# Fitting a minibinder to an Mrr domain protein

How do you hold on to a surface that is greasy in one place and charged in the next? Nonpolar side chains need a close fit, while charged ones need a partner to repay the water they give up. Our target, a type IV restriction endonuclease Mrr domain-containing protein from Lactiplantibacillus xiangfangensis, poses both problems.

The target sequence: MQKFLHLDEISAGDFPKAIAKLYDWLGYTTTIRDGFNDNYIDIIATKGQKNLAIQTKAYSLNFDKAHAVDKSVVNGLHSNLKDGQQGIIVTTGVFTSPAMEDAKRQSIKLYDRTAIYQLVVAANPNLAAEVLYRKSLDELNLSRCPKCHAGYLAKLYSSKKDKYYYQCLNCHEISYENQLD

Our starting binder, 72 residues in three helices: QSFFSESGAKELLVILFSILDIILAIKRRKRNGEPPSSAIESEIVKLYKKMKKIGMDKKNIKFFLAIIISFL

This is the structural model for those sequences.
């Protein structure tokens, strides 16, 4: 679960393992393919009659070049599917328009970061909520609202006053930095 | 309050994961001395569309986007 809080930093070696673990949580039996040349399939996941062939592409949002999954990845996966396998491409990057068109034509599912989070929440919603709540307090540097005690303060910028201020996500009250301690 | 219905609670968790992901990517790029990438901007646009699609209140959409913008 914690690796899904660091999708922007996850290595190409760790990403298939994280996705395989996610499908394990969803009740699949998974195999990560090792020692093969470019076969366009990283994971085989089976559950009852479902047979998934999954390719993974890990990219950072801070790594602009080569961050898009193009149609060559879609077509490579399609060419390597066995009969009855559902092709899936999972990325932390983006898909190009040609990749989306070819995937639709070839009935290949494309999962971006939003789809990954949908799967994480579906697999274990209670653990996802617990980990996310704790991480948001630590990483977002959010403080409890001193006025309503139920919300969090967001730090915002006012162009009119040329300064930062705080606003509660729940009660919407505004505070300035010199009014907080 | 209806914001935390069973279906709405799961959708909120997805939105919060997306917000955290974007903010952490912005923070990492700042540590490296780099401006936000077009990929980060694209993720913000996707997040906005998701929030509208699930019918999130306009005040909450504005507020979540303001949180992200505050880290830029």
């Amino acid at each position: 679960m914690q690796k899904f809080l660091h999708l922007d930093e996850i290595s190409a070696g760790d990403f298939p393992k994280a996705i395989a673990k996610l499908y394990d949580w969803l009740g699949y039996t998974t195999t990560i393919r090792d020692g093969f040349n470019d076969n366009y399939i990283d994971i085989i996941a089976t559950k009852g009659q479902k047979n998934l062939a999954i390719q993974t592409k890990a990219y950072s949002l801070n790594f602009d070049k080569a961050h898009a999954v193009d149609k060559s990845v879609v077509n490579g996966l399609h060419s390597n599917l066995k009969d009855g396998q559902q092709g899936i491409i999972v990325t932390t990057g983006v898909f190009t328009s040609p990749a989306m068109e070819d995937a639709k034509r070839q009935s290949i599912k494309l999962y971006d970061r939003t789809a990954i989070y949908q799967l994480v929440v579906a697999a274990n919603p209670n653990l996802a909520a617990e980990v996310l709540y704790r991480k948001s307090l630590d990483e977002l540097n959010l403080s409890r609202c001193p006025k309503c005690h139920a919300g969090y303060l967001a730090k915002l910028y006012s162009s009119k006053k040329d300064k930062y201020y705080y606003q509660c996500l729940n009660c919407h009250e505004i505070s300035y930095e010199n009014q907080l301690d | 309050q209806s914001f935390f219905s069973e279906s709405g609670a799961k959708e909120l968790l997805v939105i919060l994961f997306s917000i955290l992901d974007i903010i952490l990517a912005i923070k990492r790029r700042k540590r490296n001395g780099e401006p936000p990438s077009s990929a980060i901007e694209s993720e913000i646009v996707k997040l906005y569309k998701k929030m509208k699609k699930i019918g999130m209140d306009k005040k909450n959409i504005k507020f979540f986007l303001a949180i992200i913008i505050s880290f830029l």

Every structure and binding outcome here is a computational estimate, and none has been measured. Each step mutates the best design so far, which we call the baseline.

## 1. L13I, R29A and E43Q

The predicted verdict on L13I, R29A and E43Q: binding worsens. The variant has no reliable pose, so we reason from the baseline. Binder L13 rests against target V121 and A129, R29 bonds to target N62 and D64, and E43 touches target L61. Alanine cannot replace arginine's polar bonds, though any of the three mutations could contribute.

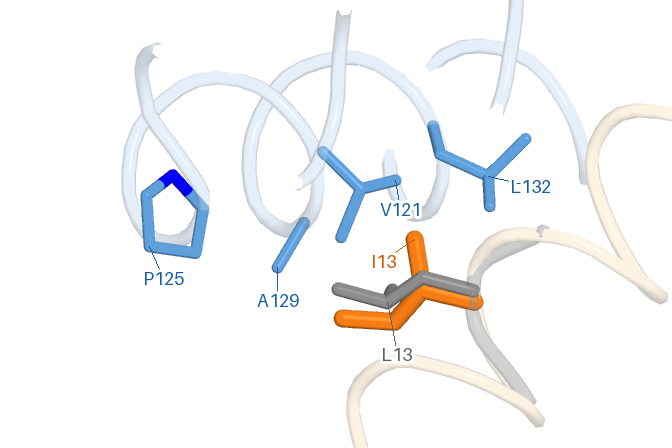
L13I on the baseline pose near V121, A129 and L132, with the old side chain gray, the new one orange and target residues blue. Throughout, dashed lines are the polar contacts of just the one model drawn; the text goes by what most predictions agree on, which may be fewer bonds.

## 2. K10F, L20F and R28K

In summary, K10F, L20F and R28K are a large predicted setback, with no dependable placement. Binder K10 lies against target V121 and P125, and L20 against target K135 and L140. Rigid rings may crowd those spots. Lysine keeps the charge of binder R28 but may not reproduce its bonds to target D8 and S60.

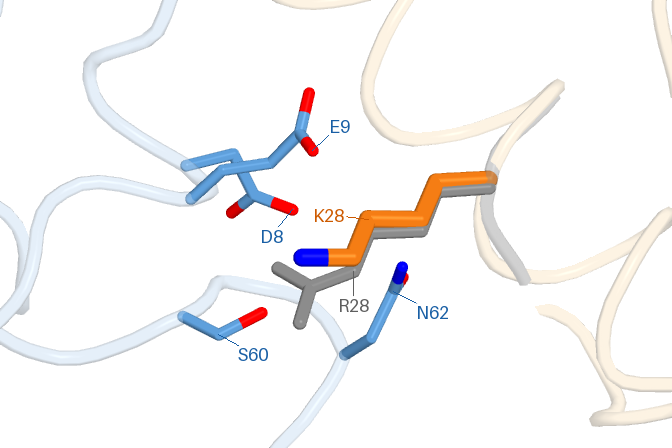
R28K on the baseline pose, beside target D8, E9, S60 and N62.

## 3. V14N, L16M and S37M

If we adopt V14N, L16M and S37M, the baseline is expected to remain by far the better binder. The new pose is uncertain. In helix 1, V14 nestles among target Y117, Q118 and V121, and L16 meets target L132. Asparagine brings polarity to that packing, while methionine at loop position 37 removes a serine that hydrogen-bonds to the target's L61 backbone.

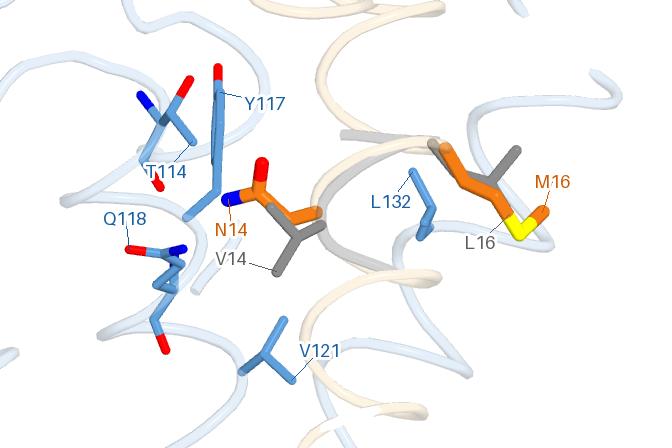
V14N and L16M on the baseline pose, with target Y117, Q118, V121 and L132.

## 4. S37L, A39E and I40L

The set S37L, A39E and I40L underperforms the baseline in the prediction. All three binder positions contact target L61, and the variant finds no convincing pose. Losing the serine hydroxyl, or putting a charge beside that leucine, could each be costly.

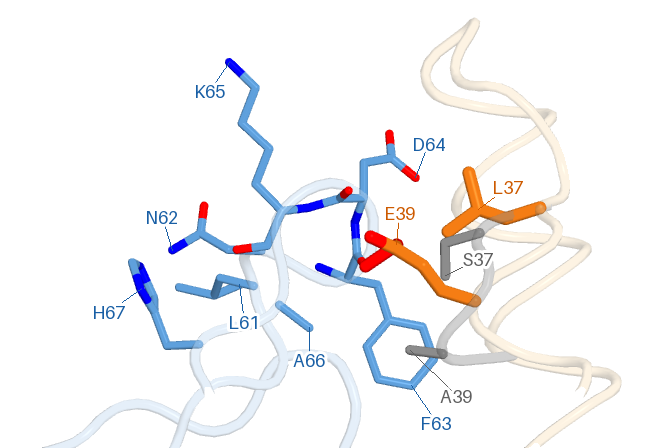
A39E and S37L beside the target loop from L61 to H67.

## 5. D21F, I23Y and F63E

We try D21F, I23Y and F63E, and modelled binding drops sharply, leaving no trustworthy pose. Binder D21 forms a salt bridge with target R113 and a hydrogen bond with Y117, and phenylalanine can do neither. Binder I23 touches target L140, while F63 covers target A154, Q167 and L169, probably an awkward setting for glutamate.

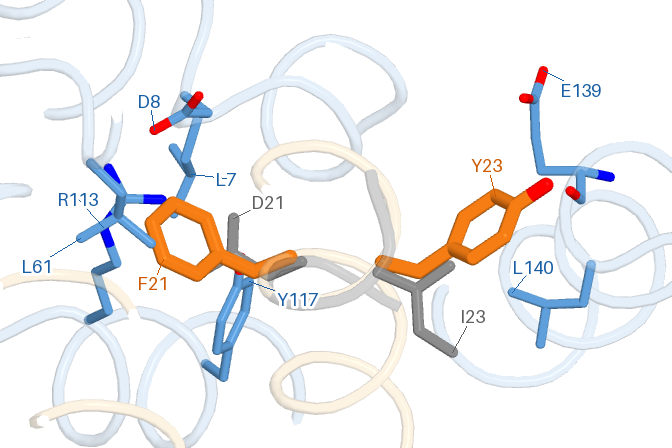
D21F and I23Y on the baseline pose, with target R113, Y117 and L140.

## 6. F17Y, E34Y and F63L

With F17Y, E34Y and F63L, the variant is predicted to bind less strongly than the baseline, and its placement is unresolved. Binder F17 sits among target L5, Y117, V120, V121, A128 and L132, where an added hydroxyl may lack a partner. Binder E34 only grazes target N62, and F63L trims an aromatic contact on helix 3.

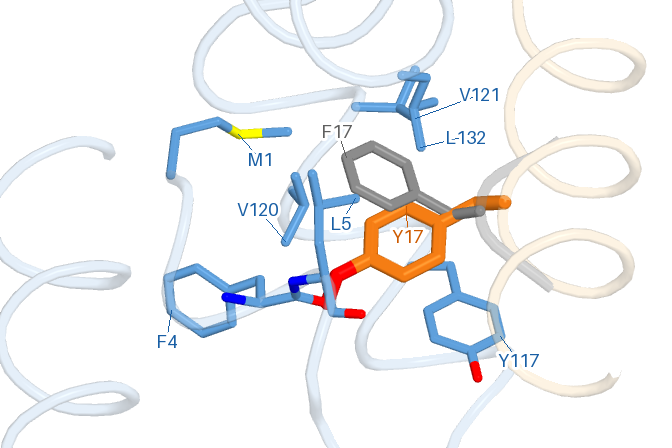
F17Y among target L5, Y117, V120, V121 and L132.

## 7. L13R

The computed verdict on L13R: binding is much worse. Here we can blame one mutation, even without a reliable pose. Binder L13 fits against target V121 and A129, neither of which can compensate a charge. Arginine is probably too long and too polar for this spot.

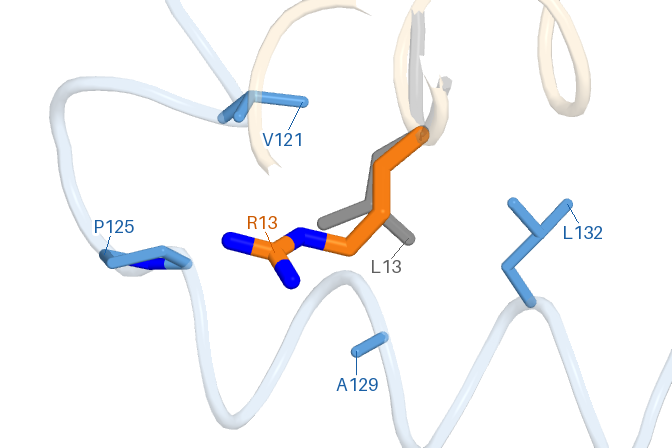
L13R on the baseline pose, facing target V121, P125, A129 and L132.

## 8. F17Q, L20H and K27I

F17Q, L20H and K27I add up to a major predicted setback, with no clear pose. Glutamine removes the ring from binder 17's greasy surroundings, and histidine puts a polar ring near target K135 and L140. Isoleucine cannot make binder K27's hydrogen bond to the target's E139 backbone. We cannot separate these costs.

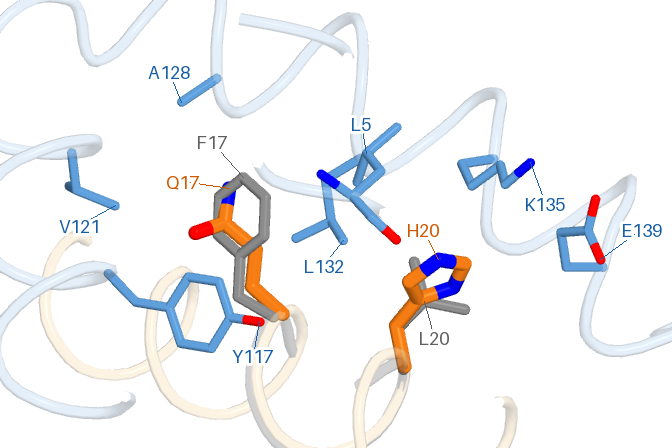
F17Q and L20H on the baseline pose, with target Y117, V121, L132 and K135.

## 9. K10D

If we make K10D, the baseline is roughly matched in predicted binding. The pose shifts, and the aspartate still touches target V121 but not P125. Binder K27 loses its hydrogen bond, while binder L24 and N60 pick up target K135 and L156. Those changes may cancel, and positive charge seems dispensable here. We keep K10.

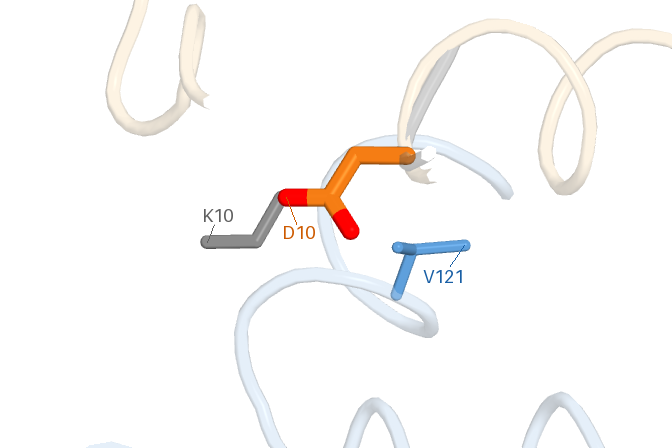
K10D beside target V121, with the old binder laid onto the new pose.

## 10. V14Y, D21N and R29T

The set V14Y, D21N and R29T falls far short of the baseline in the model, without a dependable pose. Tyrosine may be too bulky beside target Y117 and V121. The other two mutations remove the charges that pair with target R113 and D64, another plausible cost.

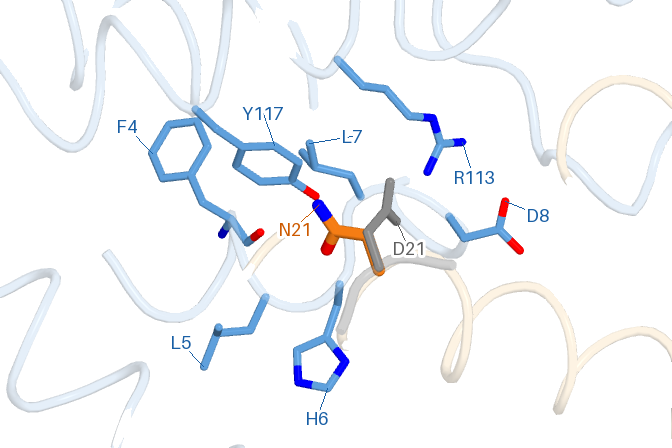
D21N on the baseline pose, near target D8, R113 and Y117.

## 11. F3Y, F4L and L20T

We try F3Y, F4L and L20T, and modelled binding rises. Binder positions 3 and 4 previously had no lasting target contact. Now Y3 lies against target Y165 and I174 and hydrogen-bonds to Y176. Binder L4 meets target L156 and Q167, adding a backbone hydrogen bond to the latter.

The pose shifts: binder T20 trades target K135 and L140 for L5, and binder E6, A9 and L12 reach target H172, L169 and L156. Anchoring the N-terminal loop plausibly helps, but no mutation is isolated. All three enter the baseline.

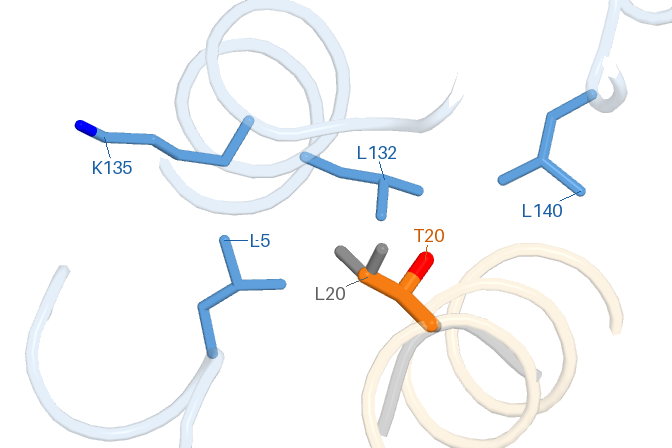
L20T with target L5, L132, K135 and L140, the old binder laid onto the new pose.

## 12. N60Y

The N60Y variant is expected to bind far less strongly than the baseline, and cannot be placed reliably. On helix 3, N60 sits against target L156 and Y157 and hydrogen-bonds to the Y157 backbone. A small amide suits a strand edge, where tyrosine probably neither fits nor preserves the bond.

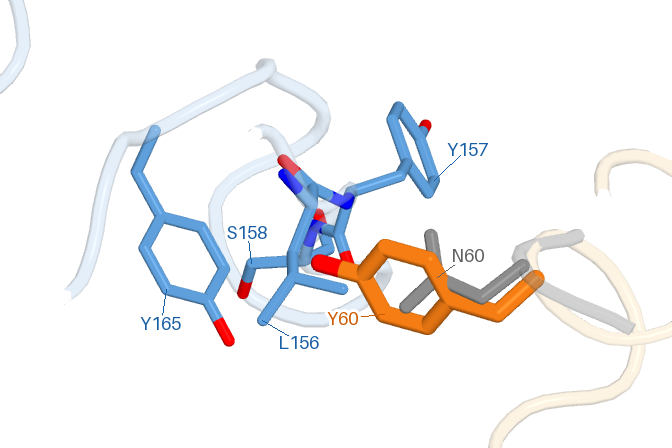
N60Y on the baseline pose, beside target L156, Y157, S158 and Y165.

## 13. Y3H, L13K and K59G

For Y3H, L13K and K59G, the predicted verdict is much weaker binding, and the pose is uncertain. Histidine may not reach target Y176, and glycine gives up binder K59's contact with target Y157. Lysine at 13 puts charge against target V121, A129 and L169, echoing L13R, though the blame may be shared.

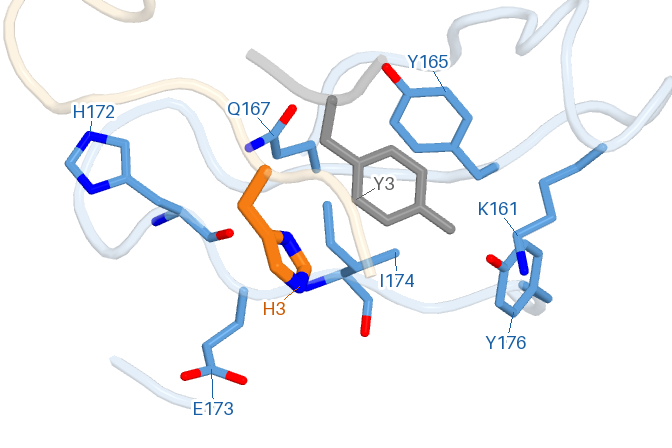
Y3H on the baseline pose, with target Y165, I174 and Y176.

## 14. L4Y, A9G and L24V

L4Y, A9G and L24V amount to a predicted setback. Binder Y4 keeps target L156 but loses Q167, backbone bond included. Binder G9 lets go of target L169 and merely brushes H172, and V24 loses leucine's contact with target H6. Binder Y3's hydrogen bond also disappears, suggesting a loosened N-terminal anchor.

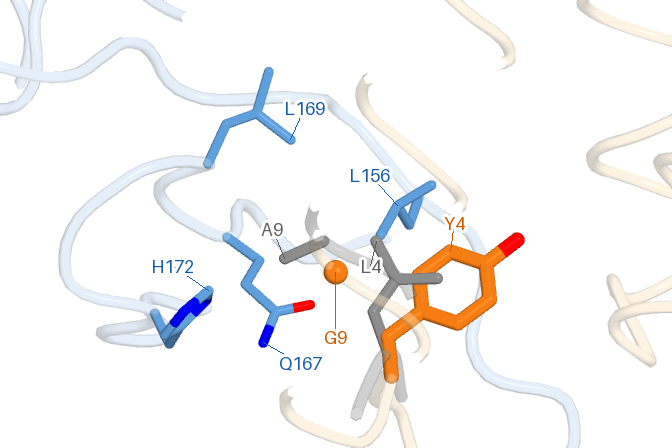
L4Y and A9G near target L156, Q167, L169 and H172.

## 15. F71Y

If we take F71Y, the baseline is outperformed in predicted binding. Near the end of helix 3, phenylalanine rests against target L137 and E139, whereas tyrosine hydrogen-bonds to E139. A hydroxyl with a ready partner probably explains the gain, despite binder L12 and F17 each losing a contact. We carry Y71 forward.

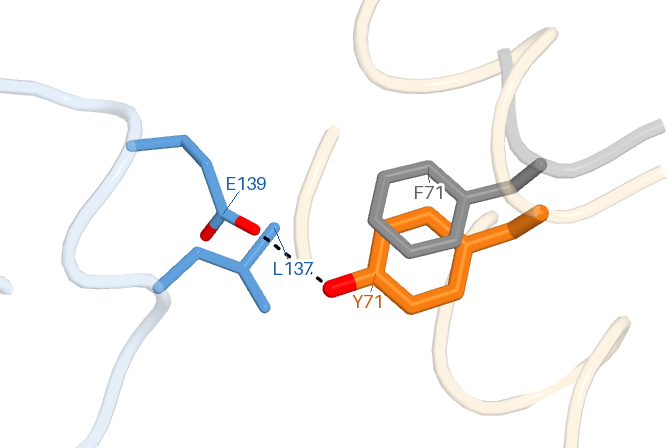
F71Y beside target L137 and E139.

## 16. S18L, E34K and A39L

The set S18L, E34K and A39L outperforms the baseline in the prediction. Binder S18 touches target Y117, and leucine also reaches R113 and T114. Where binder E34 only skims target N62, lysine forms a salt bridge with target D64. Binder L39 keeps target L61 and A66 and adds G93. Fuller packing and complementary charge could both contribute, and we keep all three.

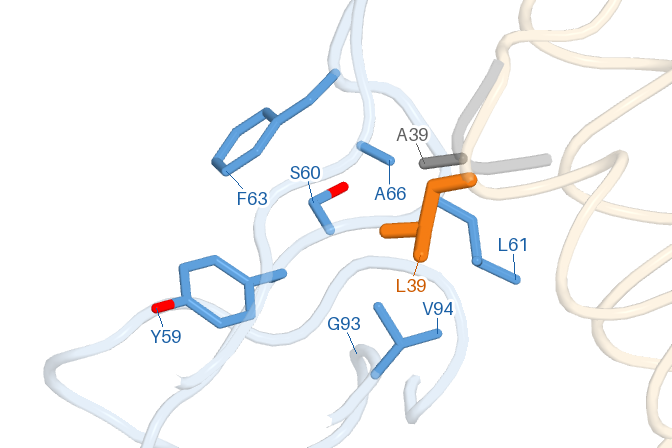
A39L among target L61, F63, A66 and G93.

## What this target wants

The best design combines the mutations of steps 11, 15 and 16. It has a confidently modelled interface and is predicted to bind far better than the start.

Its sequence: QSYLSESGAKELLVILFLITDIILAIKRRKRNGKPPSSLIESEIVKLYKKMKKIGMDKKNIKFFLAIIISYL

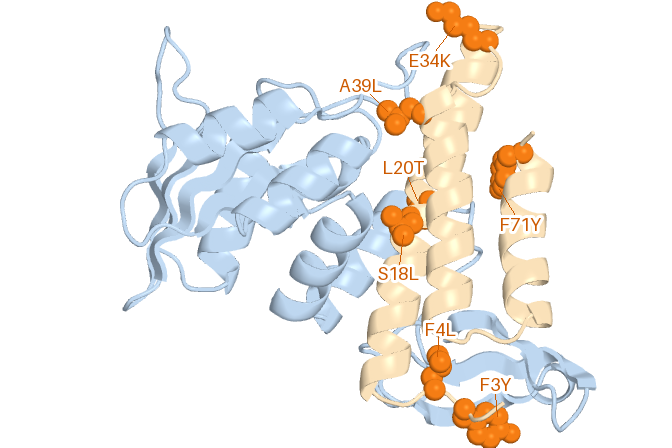
The final complex, with the target pale blue, the binder pale orange and side chains that differ from the start as orange spheres.

The predictions favor a nonpolar face on helix 1, with binder L13, V14, F17 and L18 covering the target surface around Y117, V121 and L132. They also favor leucine at binder 39, against target L61, and Y3 and L4 on the target's strands.

Around that packing, they favor polar groups with specific partners. Binder D21 pairs with target R113 and K135, R28 with target D8 and E9, and R29 and K34 with target D64. Binder N60 bonds to the target's Y157 backbone, and Y71 to target E139.

The clearest things to avoid are arginine at binder 13 and tyrosine at 60, while position 10 tolerates a charge reversal. Adding polarity at 14 or 17, or removing the charge at 21 or 29, also looks unfavorable in the predictions, though those lessons rest on grouped mutations.